Substitutions in an antibody Fv against a DUF4351 domain-containing protein

The target is a DUF4351 domain-containing protein from Lysinibacillus sp. FSL H8-0500 (residues unprefixed): MSLVDRWRQEGLEEGLLKGLEKGREEGKAEGLAETTILLLTQKFGTVPLDMKEHITKMDAASLKILFINIFNFTKIEEVKYYLK

The starting Fv (heavy chain H:, light chain L:, each numbered sequentially) is: VH: QVQLQESGPGLVKPSETLSLTCTVSGGSSIGGMYSWGWIRQPPGKGLEWIGSIFVGEITDYNPSLKSRVTISVDTSKNQFSLKMNSMTAADTAVYYCARRRIYIDSSSGNPSFTGFDYWGQGTLVTVSS VL: QSALTQPPSVSGAPGQRVAISCTGSSADSEVSYIFHWYQQLPRTAPKLLIYGNGNRASGVPDRFSGSQSGTSASLVITGLQPEDEADYFCQSFDPILGAQVFGTGTKVTVL

A model of the two together, with the target as the first chain:
């Protein structure tokens, strides 16, 4: 693992832990949705506006499943299988 | 060095619940940035993913088994566990616990899960009347 | 249900090259193409060989390599050695099923 790769991974891990902490502390979907959209944006670049709108309306349980599966996706289009 | 060890009964009666525990040692925390999974292999057959728990919190299950499966953690013992209800002869298999981590793909910069990089030795569970 | 299809067996003499294919049941752009590869010696747990875009796991000899093209992946073993005789499995995520899926397995025989 190169130095650049380690630095990127450390920033990603911090963001993931922060997003999960927001979900735990508040019991609310809003913080987790924000973190999910940021992670999707980091991974895939542009996230379609209609997709962002769907994500912001999801409950916390559904968001957690989407959140973890971002690491399994190869294309942004795969998100559609996890939208409510 | 990370080590995983399965423990639990080797014999389960039909309709009863299987309960297995995986103990993790060697520095990796159950609540750390890992996905901890259960995988099974019927004798002489292929591998089937049962489910996983991410950062000790988020569970994800194989939809074919989801109605019968619960994965949980005991952070004080650095363990995670599998319960599988309503066991049948078709559930006879070697059961493995295993770990995945997140890595950054150097060509794309994208975060992804690795494959399962550490495995327990496996435990044979026989379902017999 | 999606499956990852592998040849049941391949064989080669010591020093030769063998290749193991892994093909998803769907050529659809919605199928995940991140493949991982495992070696399983008799009565042992699988061992990770290759993950992601052909990354070799720690301690794996460089005679093992992986590649992906379209909906398929290939594990290549060069300089085949007697200890390479084992079962080999691919694995990928199926986003439609919502499941991790393992391949049907390939037995490598060293002649």

All structures and binding effects here are predicted by computation, not measured in a laboratory.

1. In the starting Fv, the first parent sequence, H:I58 rests against L20, K64 and I68, H:D60 grazes N69, and L:S29 forms a backbone hydrogen bond with K75. Does H:I58H + H:D60S + L:S29E improve predicted affinity? Prediction: No, far poorer affinity, so the parent stays. No reliable pose emerges to show which substitution is responsible.

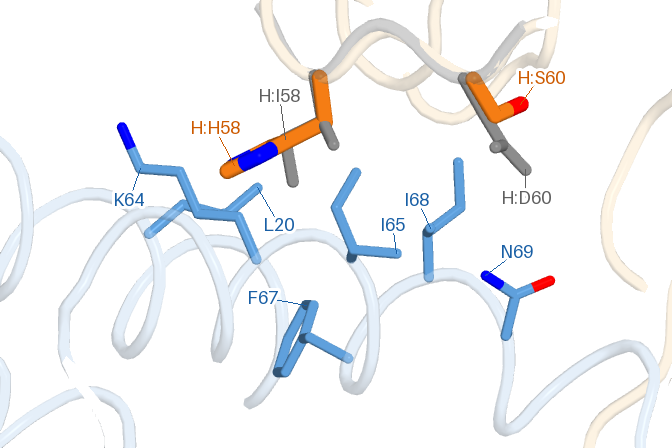
H:I58H + H:D60S overlaid on the parent's pose near L20, K64, I68 and N69, with old side chains gray, new ones orange and target residues blue. The close-ups each come from a single predicted structure, whose polar contacts are dashed; the description keeps to bonds found in a majority of the models.

2. H:E57 forms salt bridges with R24 and K64, while H:S112 brushes K43 and F71. Is H:E57N + H:S112L expected to hold the target more firmly? Prediction: No, less firmly, and the variant is dropped. H:N57 still touches R24 but makes neither salt bridge, and H:L112 adds little contact. Losing the negative charge between two basic residues is a likely cost.

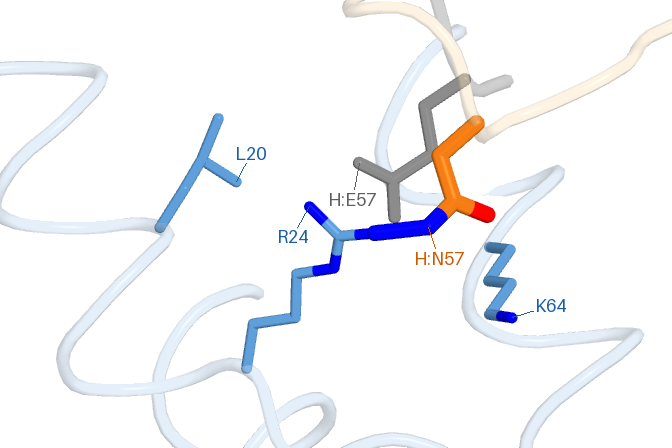
H:E57N beside target L20, R24 and K64.

3. H:I102 contacts F71 and makes a backbone hydrogen bond with Q9, L:Y33 grazes T74, and L:P95 lies against E78. Does H:I102S + L:Y33E + L:P95G strengthen or weaken the modelled complex? Prediction: It weakens it greatly, so the parent stays. The variant cannot be placed reliably. Less hydrophobic cover for F71 or a looser light-chain loop could contribute.

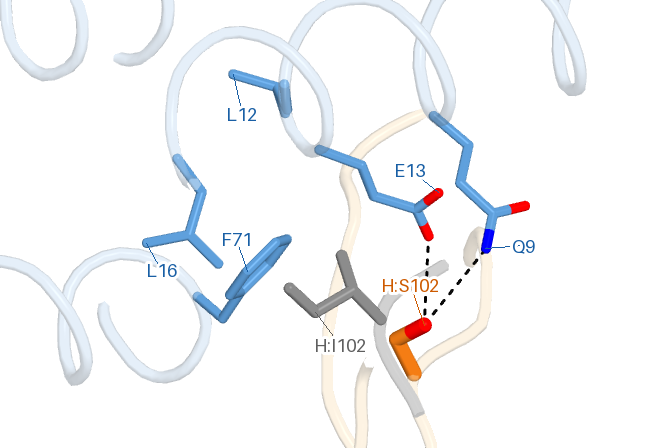
H:I102S among target Q9, L12, L16 and F71.

4. H:M33 sits against E13, L16 and L17, and H:N110 against K43. Is the Fv a worse predicted binder after H:M33L + H:N110A? Prediction: No, it binds better and becomes the parent sequence. H:L33 touches E13 and L16, H:A110 keeps K43, H:S112 gains a hydrogen bond to K43, and H:I104 reaches L12. Leucine may fit the helix with less flexibility to lose, or alanine may let CDR-H3 settle closer.

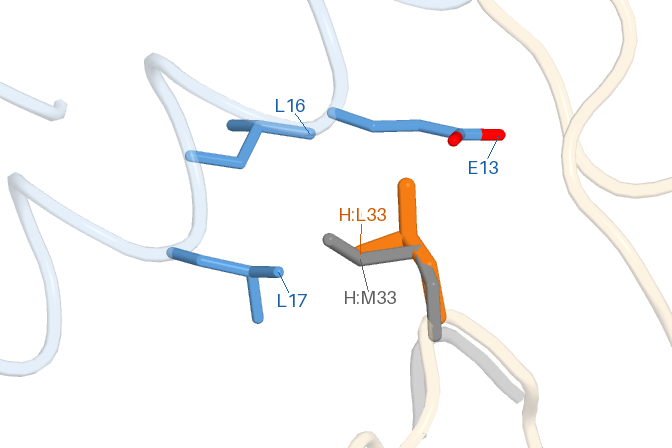
H:M33L beside target E13, L16 and L17.

5. H:F113 contacts I68, F71 and N72 and hydrogen-bonds to F71 backbone to backbone; L:F93 contacts N69, N72 and F73. Does H:F113S + L:F93W give better computed affinity than the parent sequence? Prediction: No, poorer affinity, and neither is kept. H:S113 hydrogen-bonds to N72 and L:W93 to Y82, but they give up I68, F71 and F73. The new polar bonds apparently cannot repay the lost hydrophobic contact.

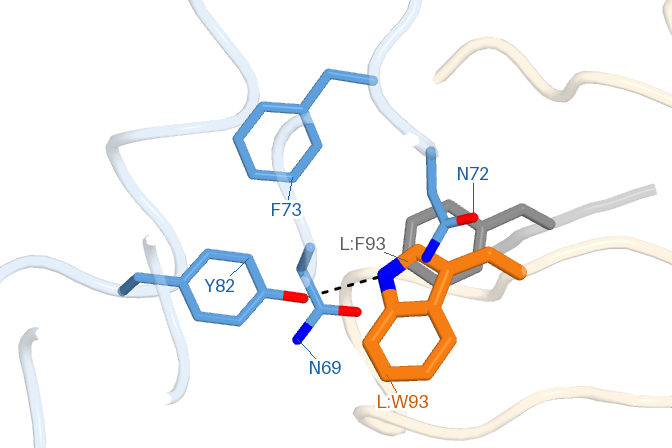
L:F93W among target N69, N72, F73 and Y82.

6. H:S112 hydrogen-bonds to K43, and H:F113 lies against I68, F71 and N72. Would H:S112R + H:F113W leave the modelled target more firmly bound? Prediction: No, less firmly, so the parent stays. H:W113 keeps F71 and hydrogen-bonds to the I68 backbone, but the K43 bond disappears, as does the one from H:R100 to N72. Arginine may repel K43, and tryptophan may crowd its neighbors.

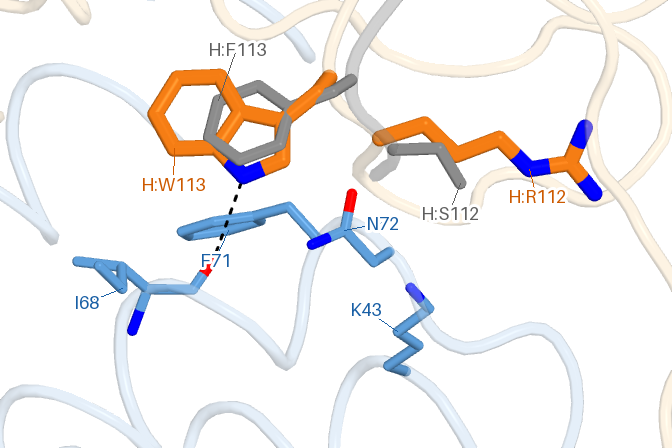
H:S112R + H:F113W near target K43, I68, F71 and N72.

7. H:G31, H:G32 and H:G56 make no lasting contact with the target. Does H:G31R + H:G32R + H:G56F strengthen or weaken the predicted complex? Prediction: It strengthens it, and all three enter the parent sequence. H:R32 forms a salt bridge with E13 and H:F56 covers L20, E21 and R24, while H:R31 stays free. The new charge pair and buried helix surface probably outweigh the lost bridge from H:E57 to R24.

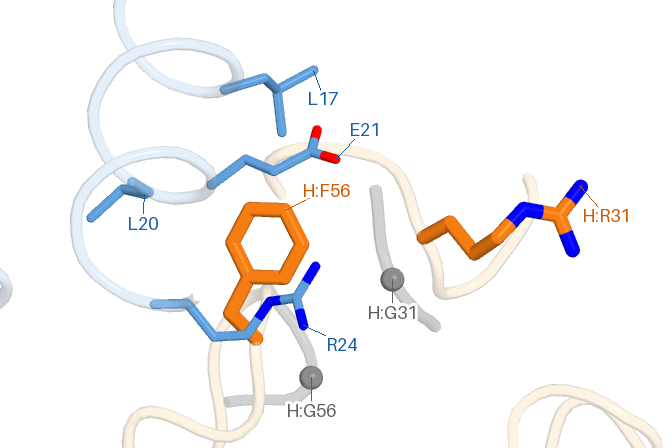
H:G56F + H:G31R with target L17, L20, E21 and R24, the old binder overlaid on the new pose.

8. H:F54 nestles among F67, I68 and F71, and H:F56 spans L20, E21 and R24. Is H:F54E + H:F56L expected to make a worse binder? Prediction: Yes, it binds worse and is dropped. H:L56 retains all three partners, whereas H:E54 keeps only I68. Placing a charge in a hydrophobic patch is the likelier problem.

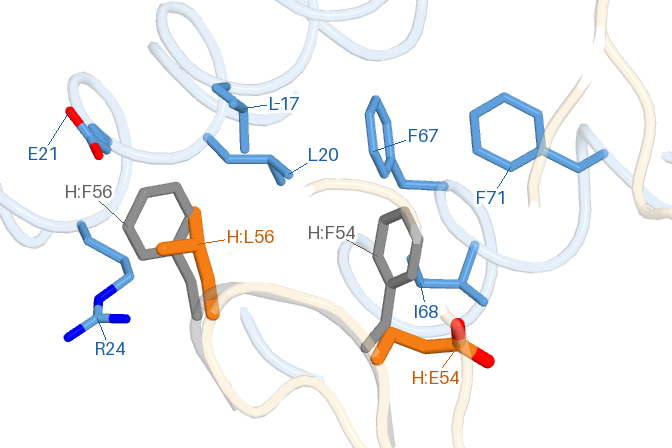
H:F54E + H:F56L near target L20, R24, F67, I68 and F71.

9. H:I58 touches K64 and I68, and L:P95 touches E78 and Y81. Does H:I58S + L:P95S raise predicted affinity? Prediction: No, affinity is far poorer, and the parent stays. No dependable pose results. As variants 1 and 3 also suggest, the hydrophobic isoleucine, the rigid proline or both may be important.

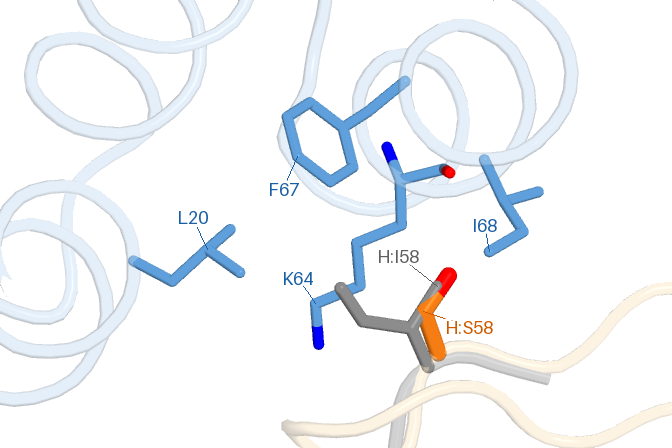
H:I58S overlaid on the parent's pose near target L20, K64, F67 and I68.

10. H:L33 contacts E13, L16 and L17, L:D28 hydrogen-bonds to Y81, and L:I96 leans on Y81. Is the target expected to be held more firmly after H:L33H + L:D28Y + L:I96M? Prediction: No, less firmly, so none is kept. H:H33 hydrogen-bonds to E13 but leaves both leucines, L:Y28 loses the Y81 bond, and L:M96 keeps its contact. Either loss could explain the result.

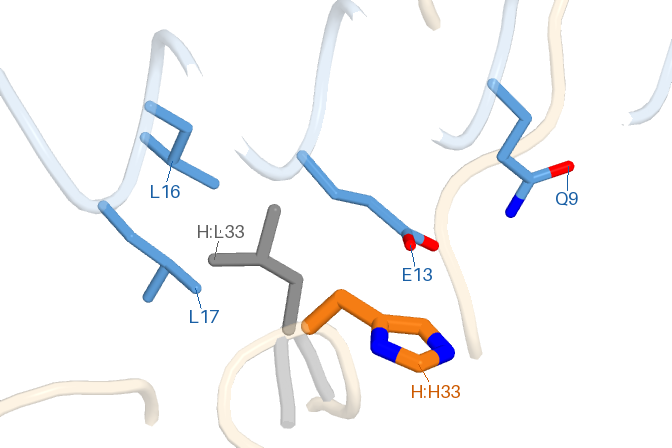
H:L33H beside target Q9, E13, L16 and L17.

11. H:F113 contacts I68 and F71, and L:S32 hydrogen-bonds to T74. Does H:F113L + L:S32L strengthen or weaken the computed complex? Prediction: It does neither appreciably, and the parent stays. H:L113 still meets F71, L:L32 rests on T74, and H:I58 gains L20 and F67. An aliphatic side chain may therefore suffice at H:113, at least in this combination.

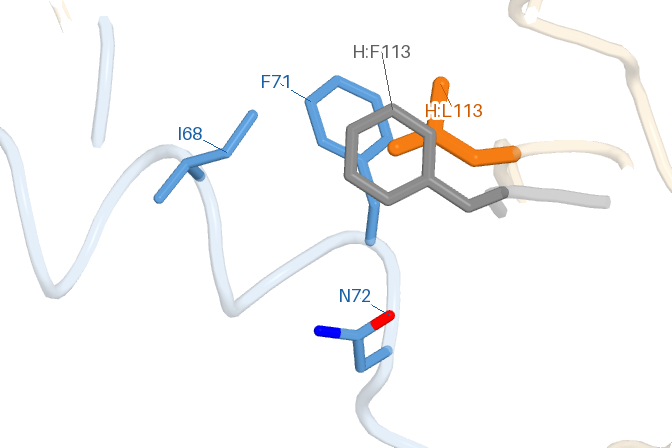
H:F113L beside target I68, F71 and N72.

12. H:F56 covers L20, E21 and R24, L:S32 bonds to T74, and L:Y33 skims T74. Does H:F56P + L:S32G + L:Y33P make a worse predicted binder? Prediction: Yes, it binds far worse and is dropped. The pose is too uncertain to read, but the prolines may distort their loops.

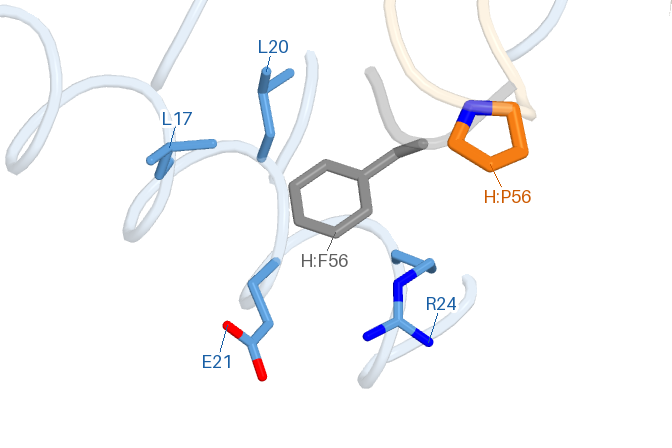
H:F56P overlaid on the parent's pose near target L17, L20, E21 and R24.

13. H:R32 pairs with E13, H:L33 touches E13, L16 and L17, and H:A110 touches K43. Does H:R32K + H:L33I + H:A110F give better modelled affinity? Prediction: No, far poorer affinity, so the parent stays. H:F110 reaches L39, K43, I70 and F71, but H:K32 loses the salt bridge, H:I33 loses both leucines, and H:I104 leaves Q9 and L12. The added aromatic contact seemingly cannot offset a loosened hold on the target's N-terminal helix.

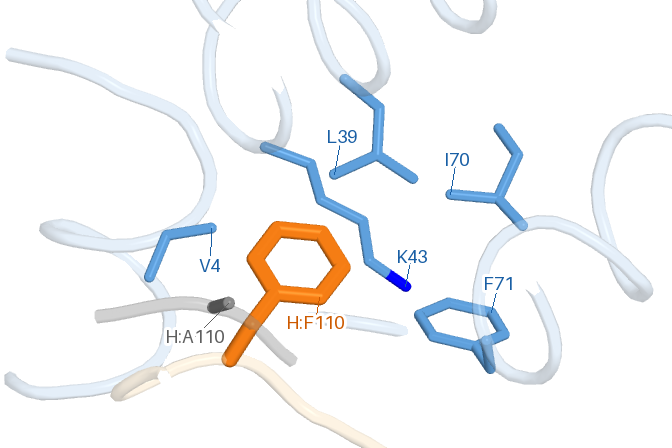
H:A110F among target L39, K43, I70 and F71.

14. H:R32 bridges to E13, while H:T59 only brushes I65. Would H:R32N + H:T59W be expected to grip the target more firmly? Prediction: No, less firmly, and neither is kept. Neither new residue engages the target steadily, and the bonds from H:D60 to N69 and L:E30 to K80 also vanish. Together with variant 13, this suggests that the arginine's salt bridge matters.

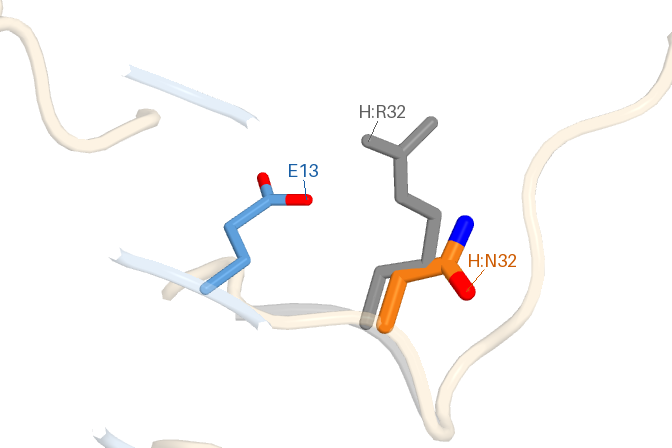
H:R32N beside target E13.

15. H:F56 lies on L20, E21 and R24, H:F113 lies on I68 and F71, and L:E30 forms a salt bridge with K80. Does H:F56H + H:F113M + L:E30I strengthen or weaken the modelled complex? Prediction: Neither, as binding is about the same, and the parent stays. H:H56 only grazes R24, H:M113 keeps F71, and L:I30 contacts E77, K80 and Y81. Light-chain gains may balance heavy-chain losses.

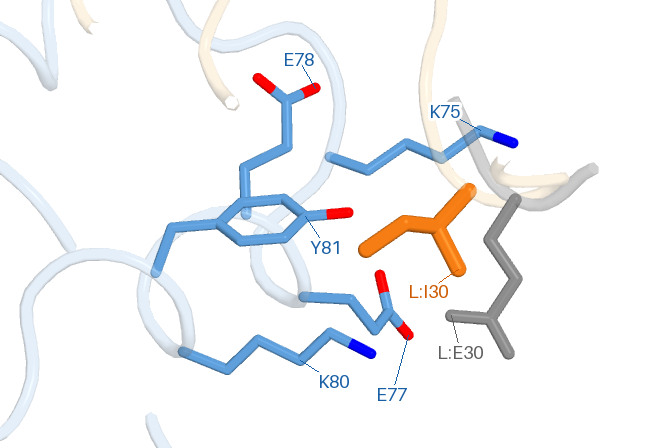
L:E30I near target E77, K80 and Y81.

16. L:S32 hydrogen-bonds to T74, and L:I34 rests against it. Is the Fv a worse predicted binder after L:S32G + L:I34L? Prediction: No, it binds better and becomes the parent sequence. L:G32 makes a backbone hydrogen bond with E78, L:L34 only skims T74, and L:F93 gains Y82. The pair may let CDR-L1 shift toward E78, though variant 12 shows that this glycine does not guarantee a gain.

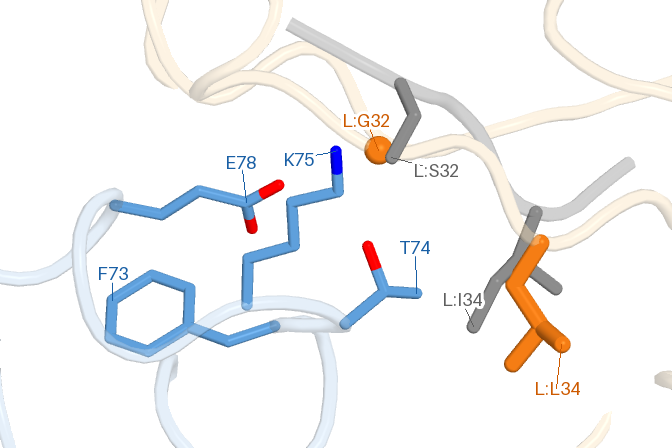
L:S32G + L:I34L near target F73, T74, K75 and E78.

17. H:F56 spans L20, E21 and R24, and L:Y33 lightly touches T74. Does H:F56V + L:Y33N improve computed affinity? Prediction: No, far poorer affinity, so the parent stays. H:V56 makes no lasting contact, H:V55 loses L17, and L:N33 still grazes T74. Valine may be too short to reach the helix. Yet variant 15 tolerates losing most of that contact, so L:Y33 may have a role its contacts do not reveal.

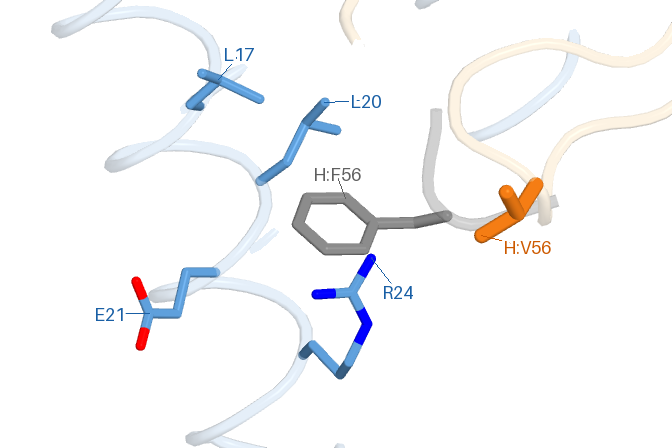
H:F56V beside target L17, L20, E21 and R24.

The best design combines variants 4, 7 and 16 and is predicted to bind far better than the starting Fv: VH: QVQLQESGPGLVKPSETLSLTCTVSGGSSIRRLYSWGWIRQPPGKGLEWIGSIFVFEITDYNPSLKSRVTISVDTSKNQFSLKMNSMTAADTAVYYCARRRIYIDSSSGAPSFTGFDYWGQGTLVTVSS VL: QSALTQPPSVSGAPGQRVAISCTGSSADSEVGYLFHWYQQLPRTAPKLLIYGNGNRASGVPDRFSGSQSGTSASLVITGLQPEDEADYFCQSFDPILGAQVFGTGTKVTVL

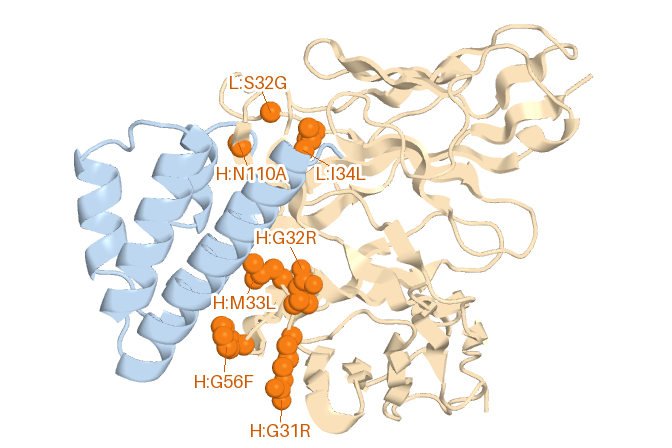
The final complex, with the target pale blue, the binder pale orange and side chains that differ from the start as orange spheres.

The predictions favor a binder that covers the target's exposed hydrophobic residues and pairs with the charges beside them, although no substitution is tested alone. Along the N-terminal helix, they favor arginine at H:32 for E13, leucine at H:33 for L16 and L17, and phenylalanine at H:56 across L20, E21 and R24. Around I68 and F71, they favor hydrophobic H:F54, H:I58, H:I102 and H:F113, with leucine or methionine apparently tolerable at H:113. Small H:A110 and H:S112 suit K43, while L:G32 with L:L34, alongside L:F93 and L:P95, suits the stretch from F73 to Y82.

They disfavor polar or charged replacements around I68 and F71, serine or tryptophan at H:113, bulky residues at H:112, and proline or valine at H:56. Every variant that replaces H:I58, L:Y33 or L:P95 is predicted to bind far worse, so those residues are safest retained.